# Side-chain replacements in a minibinder against a lipocalin-like protein

The target was a lipocalin-like domain-containing protein from Alteromonadales.

Target sequence: MKVLTSIFLFLVLTSCSTHSVKNSYNSEDLVGVWELKYDGVPPYWFSQIGFTKTGKKCVLSYEFNSRGEVEMTYYDNRYQVKDGHLYTYVDYSSTPYLRKGEVIKDRIDILKPDYFEVLMVLPFKGDTQEKHLRLDDISPEELCKIVDDFRKINAIS

Starting binder sequence: VSPEQKAVEELVANMLDSSRDERIAYLRSQGFVPDEPAPGDPASYFARGTILVRVTLEADMYLFLRKKPRPQ

A model of the two together, with the target as the first chain:
């Protein structure tokens, strides 16, 4: 039996933002501290990401473990903005998911004074834009100090 | 930056360059009590409110925020 065939033209209404790569993004616009939240988790899972003027990227994350607890993890990196992309060069990670010497490449889709979005391109293509909101109550140097303290508490031997 | 995060940062700052025994004594002095470890985990656990601290045999410390009870 024939099923009625309808031409269903979905005019894809673009979101409020354009997905073009902007080659003129400046690393100076990233300087500060930002909060990243991951979709699909309880509202207390997030990362704080600091970019210094000296090219350091320090990360303090709150991640779920197998017991449903929020584990604090931390990363120490360098960063560079080049050709509309954010490059992260991993120097230290408290987790096995990132290793020293790895490079993360993120396409910058939006960069505004208080908001930015990226999509991971390397080491593998991300599924969802990572959305960041600026935090004004902490400097990136303060966040980097906190990460350094976390590294030191685990280096007593 | 939440009050819980600031408390964790202060705990870490006050235990830098401390031995395992000194860190445990400090945690107890701050009102932390022993907590049950995960099965098969030889580490010691200490809890106060929403803050959980895992102290390994090598004296490494891992800090957690327990903002919600575990699901039943």

All structures and binding effects described here were predicted by computation, and none was measured.

## 1. Met61Ile

In short, Met61Ile likely made no difference to predicted binding. In the starting design, which served as the first reference, Met61 lay in the binder's third strand. It rested against target Ile153 and hydrogen-bonded through its backbone to target Asn154.

Isoleucine keeps the hydrophobic character and the backbone groups of methionine, which may explain the tolerance. The mutant could not be placed reliably on the target, however, so the survival of those contacts was uncertain. Met61 was retained.

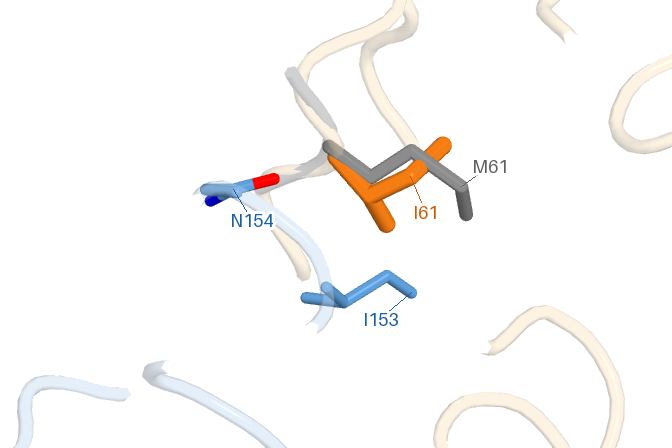
Met61Ile beside target Ile153 and Asn154, with the old side chain in gray, the new one in orange and target residues in blue. Throughout, dashed lines are the polar contacts of just the one model drawn; the text counts only contacts that most of the models share.

## 2. Leu16Tyr

Following Leu16Tyr, the binder was predicted to hold the target more weakly. Leu16, in the loop after the binder's first helix, lay against Asp149 and Ile153 on a target helix. No dependable bound arrangement emerged for the mutant. Its long, rigid phenol side chain may have fitted the helix surface less well than leucine did, and the reference stayed unchanged.

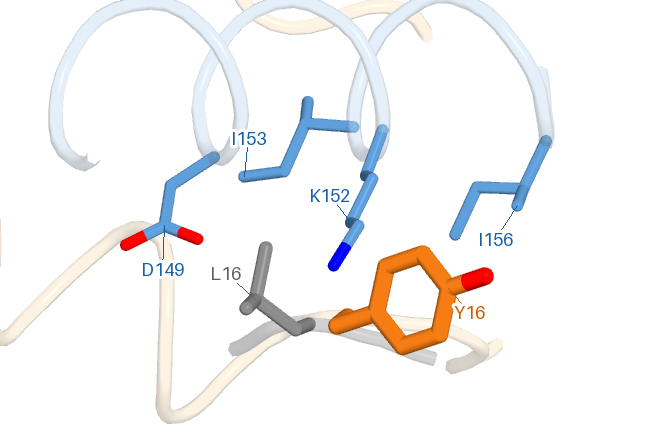
Leu16Tyr with target Asp149, Lys152, Ile153 and Ile156.

## 3. Val12Asn

Predicted affinity after Val12Asn stood below that of the reference. Val12 projected from the binder's first helix onto target Asp149, Phe150 and Ile153. Asparagine is similar in size, but its amide is costly to remove from water unless it finds new hydrogen-bond partners. That cost was a plausible cause, although the mutant's position on the target was too uncertain to confirm it. Valine was kept.

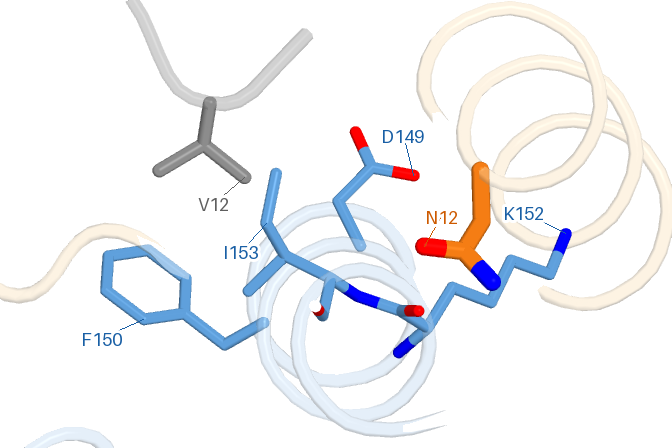
Val12Asn, superimposed on the reference pose, with target Asp149, Phe150, Lys152 and Ile153.

## 4. Leu16Phe

The prediction for Leu16Phe came down to poorer binding. As with tyrosine, the model gave no trustworthy picture of what replaced leucine's contacts with target Asp149 and Ile153. Phenylalanine lacks the tyrosine hydroxyl, so that group could not account for both results. Together they suggested that the size or flat shape of an aromatic ring suited the site poorly. Leu16 remained.

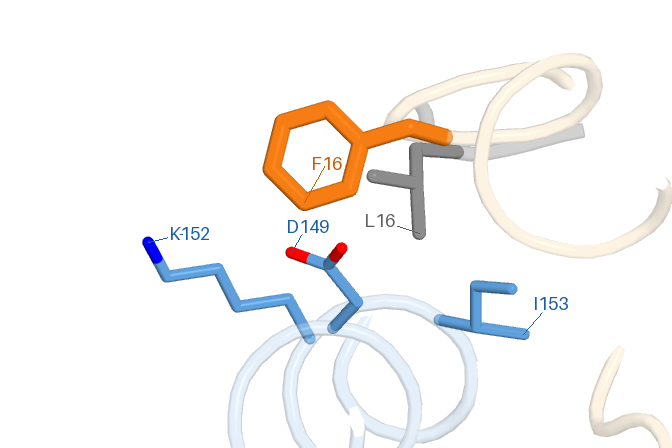
Leu16Phe next to target Asp149, Lys152 and Ile153.

## 5. Arg23Phe

With Arg23Phe in place, the binder was expected to bind less strongly. Arg23, in the binder's second helix, both leaned on target Ile153 and hydrogen-bonded to its backbone. Carbonyl groups near the end of a helix often lack partners, making them good acceptors for arginine. Phenylalanine cannot donate such a bond, which may explain the decline, though the mutant's binding geometry was unresolved. The replacement was dropped.

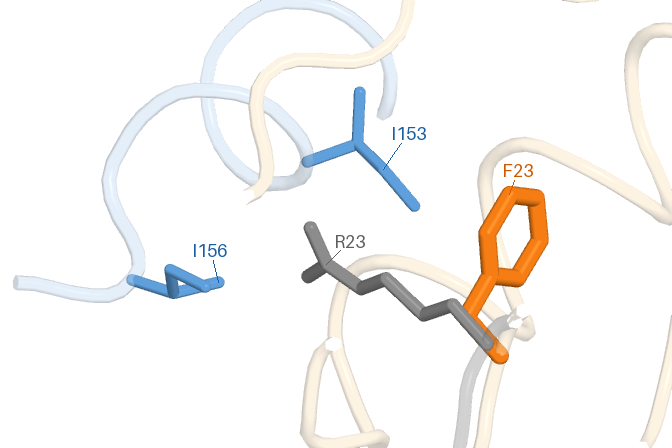
Arg23Phe, overlaid on the reference pose, with target Ile153 and Ile156.

## 6. Leu63Phe

Computed affinity after Leu63Phe stood far above that of the reference. Leu63, in the binder's third strand, had engaged the target only through backbone hydrogen bonding with Met72. Phenylalanine preserved this pairing and also reached target Phe150, while the neighboring binder Phe64 gained a contact with target Glu69.

The larger ring probably filled space that leucine had left open, adding aromatic packing to a position already aligned by its backbone. The Leu63Phe mutant became the reference.

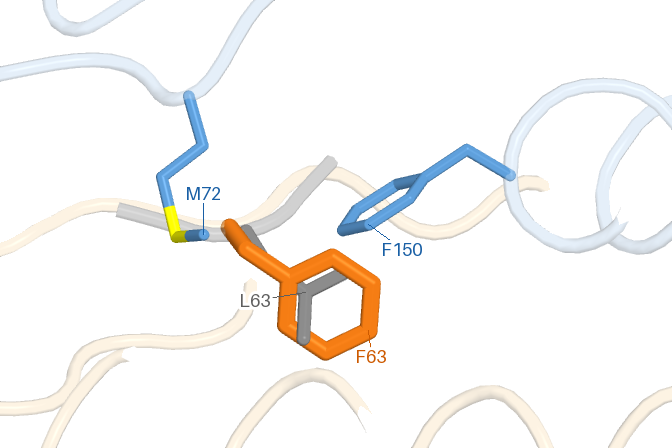
Leu63Phe with target Met72 and Phe150.

## 7. Leu16Glu

In brief, Leu16Glu was predicted to make binding much worse. Binder Leu16 still touched target Asp149 and Ile153 in the new reference, whereas the mutant could not be positioned with confidence. A carboxylate here would be expected to repel Asp149 and cover Ile153 poorly. Taken with the aromatic replacements, the result pointed to a preference for a medium-sized aliphatic side chain, and leucine stayed.

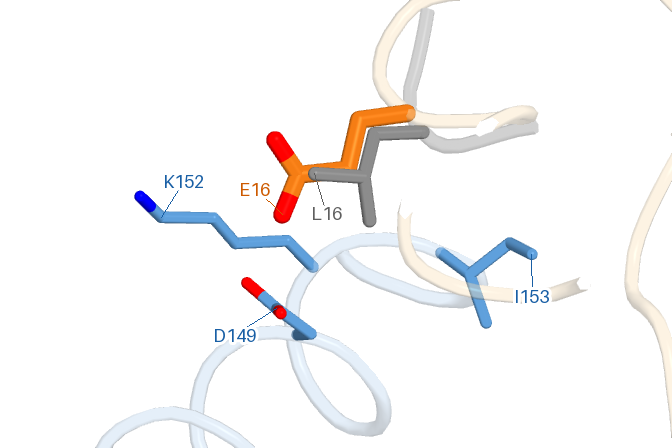
Leu16Glu near target Asp149, Lys152 and Ile153.

## 8. Val1Phe

Following Val1Phe, modelled binding was weaker. Val1, at the binder's amino terminus, hydrogen-bonded through its backbone to target Asp137. Phenylalanine kept that bond and added packing against target Gln48, Ile138, Leu143 and Ile146, while binder Gln5 lost contact with target Leu60.

These contacts did not readily explain the decline, since the ring touched more of the target than valine had. The replacement was not carried forward.

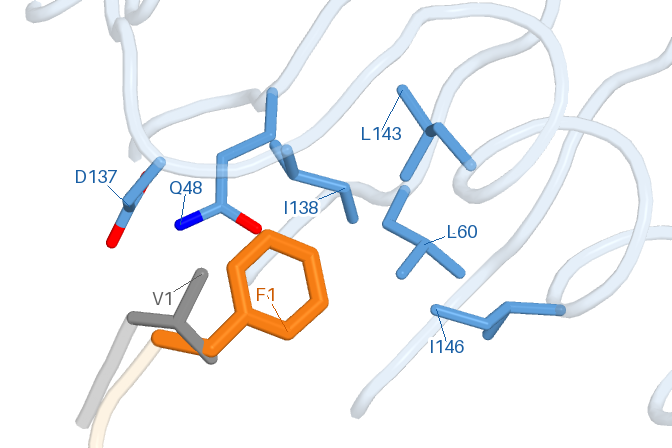
Val1Phe among target Gln48, Leu60, Asp137, Ile138, Leu143 and Ile146.

## 9. Lys67Ile

Expected affinity after Lys67Ile rose above that of the reference. Lys67, in the loop beyond the binder's third strand, had touched target Tyr44 in the starting design but had no consistent partner in the current reference. Isoleucine settled against target Trp45 and Val70.

A compact hydrocarbon side chain presumably suited these nonpolar neighbors better than a flexible, charged one. Leu63Phe + Lys67Ile became the reference.

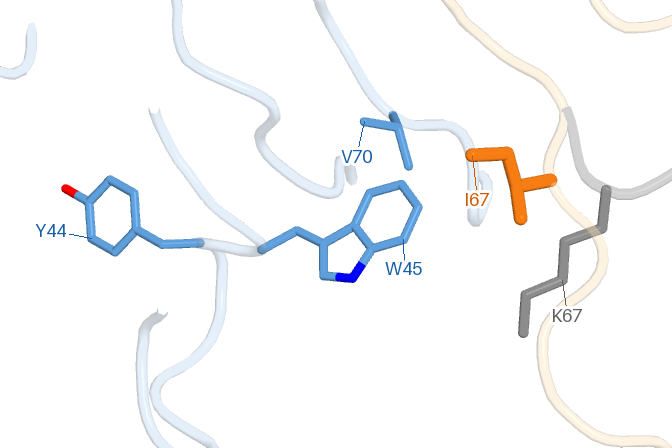
Lys67Ile with target Tyr44, Trp45 and Val70.

## 10. Val12Phe

For Val12Phe, the prediction amounted to far weaker binding. Binder Val12 sat against target Asp149, Phe150 and Ile153, and no reliable complex was obtained with phenylalanine in its place. The ring may have been too bulky to fit between the binder and target helices. Considered alongside Val12Asn, this suggested that the position called for a side chain both small and nonpolar. Valine was again retained.

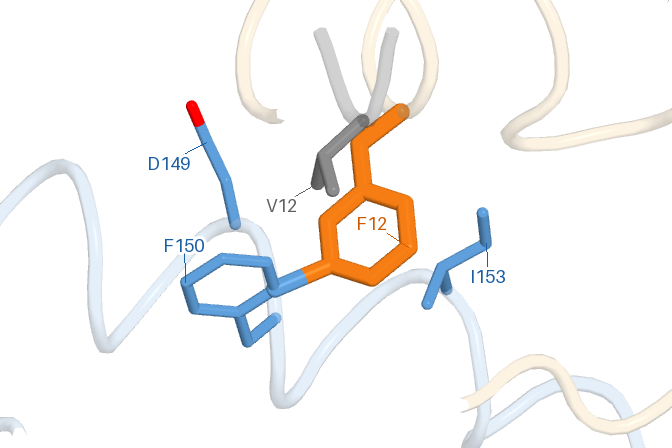
Val12Phe beside target Asp149, Phe150 and Ile153.

## 11. Glu9Phe

After Glu9Phe, the binder was predicted to bind more strongly. Glu9, in the binder's first helix, had touched only target Ile146, whereas phenylalanine also reached target Leu60 and Phe150. The likely benefit was that a hydrophobic patch now faced a broad nonpolar ring in place of a charge.

Other contacts shifted as well. Binder Gln5 moved its packing from target Leu60 to target Tyr62, binder Phe63 reached target Ile153, and binder Ile67 met the target's Phe64. Glu9Phe + Leu63Phe + Lys67Ile became the reference.

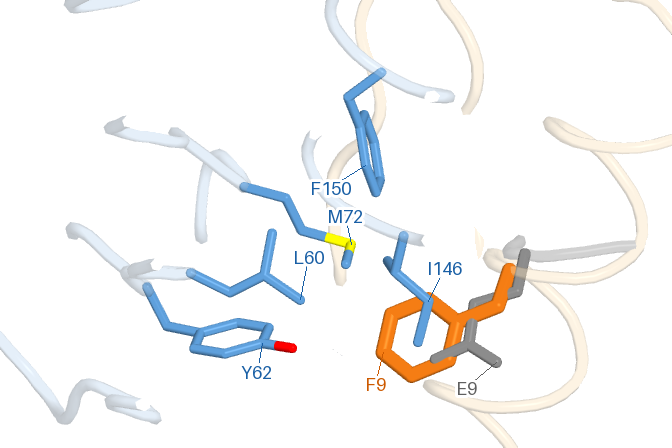
Glu9Phe with target Leu60, Tyr62, Met72, Ile146 and Phe150.

## 12. Phe9Ala

Modelled affinity after Phe9Ala fell below that of the reference. Alanine still touched target Ile146 but no longer reached Leu60 or Phe150, and binder Phe63 lost its contact with target Ile153. A new hydrogen bond between binder Ser2 and target Tyr62 apparently did not compensate.

Because alanine is also uncharged, the comparison implied that the ring contributed packing of its own, beyond any benefit from removing glutamate. Phe9 was kept.

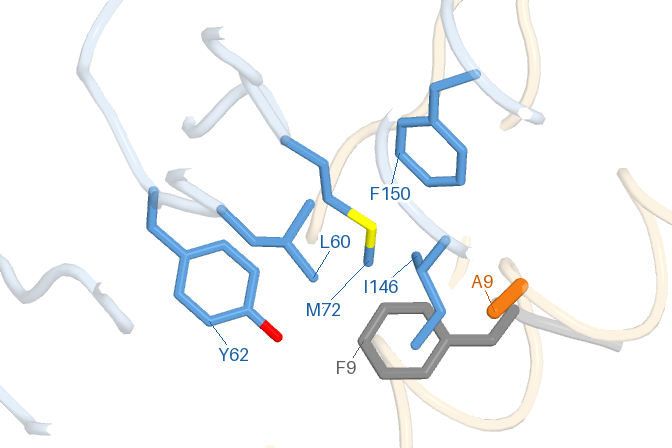
Phe9Ala amid target Leu60, Tyr62, Met72, Ile146 and Phe150.

## 13. Gln5Ser

Put briefly, Gln5Ser left predicted binding about the same. Gln5, early in the binder's first helix, hydrogen-bonded to target Gln48 and Tyr62 and also lay against that tyrosine. The shorter serine kept only the hydrogen bond to Tyr62. The other interactions may have contributed little, as often happens with polar contacts that water can replace. The reference retained glutamine.

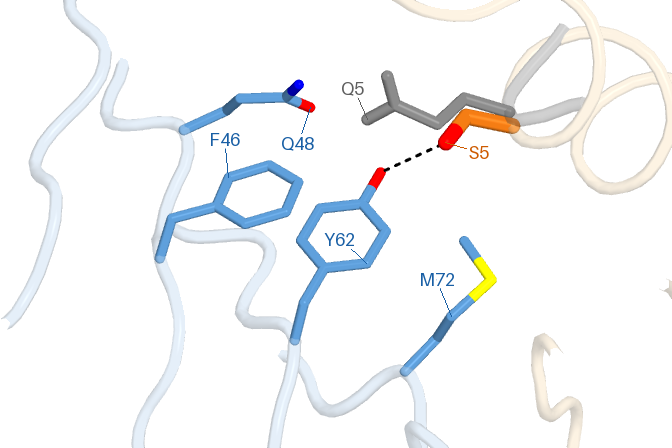
Gln5Ser with target Phe46, Gln48, Tyr62 and Met72.

## 14. Leu65Asn

Following Leu65Asn, the binder had a weaker computed hold on the target. Leu65, in the binder's third strand, paired its backbone with that of target Val70 and laid its side chain against target Tyr62 and Met72. Asparagine maintained the backbone pairing but lost the packing. Leucine's hydrophobic surface therefore seemed to provide something that strand pairing alone could not, and it was left in place.

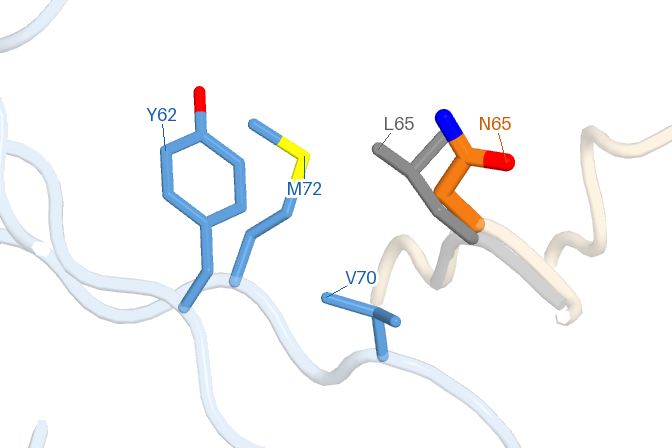
Leu65Asn next to target Tyr62, Val70 and Met72.

## 15. Asp60Asn

Predicted affinity after Asp60Asn stood roughly level with that of the reference. At this position in the binder's third strand, aspartate and asparagine each rested against target Asn154. The two are nearly alike in shape, so the result suggested that the negative charge mattered little. The replacement was not adopted.

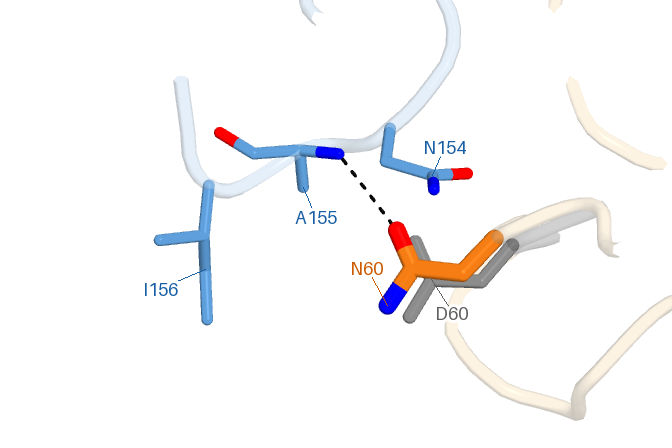
Asp60Asn with target Asn154, Ala155 and Ile156.

## 16. Val1Tyr

The short account of Val1Tyr was a large predicted loss of binding. In the reference, binder Val1 touched target Ile138 and hydrogen-bonded through its backbone to target Asp137. Tyrosine contacted target Gln48, Ile138 and Ile146 but lacked the bond to Asp137.

Losing that bond may have deepened the decline, but it could not explain Val1Phe, which kept the bond and still ranked below its own reference. Aromatic bulk appeared unwelcome at this terminus, for reasons the contacts left unclear. Valine stayed.

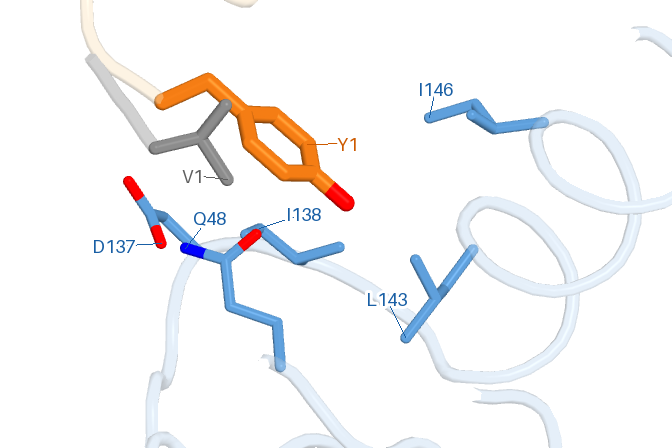
Val1Tyr among target Gln48, Asp137, Ile138, Leu143 and Ile146.

## The resulting design and the target's preferences

The best design of the series was Glu9Phe + Leu63Phe + Lys67Ile. It ranked far above the starting binder in predicted binding, and its interface was modelled with confidence.

Final binder sequence: VSPEQKAVFELVANMLDSSRDERIAYLRSQGFVPDEPAPGDPASYFARGTILVRVTLEADMYFFLRIKPRPQ

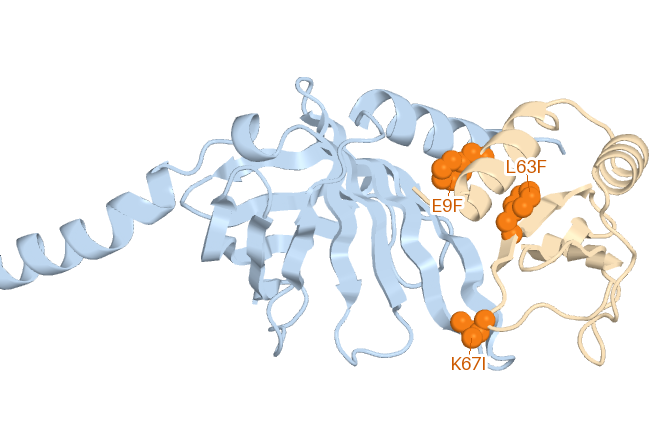
The whole final complex, with the target in pale blue, the binder in pale orange and the side chains of Glu9Phe + Leu63Phe + Lys67Ile as orange spheres.

The predictions favored a binder that paired a strand with the target backbone at Val70 and Met72 and covered the nearby hydrophobic surface around target Leu60, Ile146, Phe150 and Ile153. Phenylalanine was preferred at binder positions 9 and 63, where each ring reached target Phe150. Aliphatic residues were preferred at binder Val12 and Leu16, against the target helix, and at Leu65 and Ile67, against the target strands. Binder position 23 favored arginine over phenylalanine, probably for its hydrogen bond to the backbone of target Ile153. There was more latitude at binder positions 5 and 60, which accepted other polar residues, and less certainly at position 61, which accepted isoleucine.

The predictions argued against aromatic rings at binder positions 1, 12, 16 and 23, asparagine at 12 and 65, glutamate at 9 and 16, and shortening Phe9 to alanine. Added bulk was favored only at particular sites, apparently those where a nonpolar patch of the target lay within reach and there was room for a ring to cover it.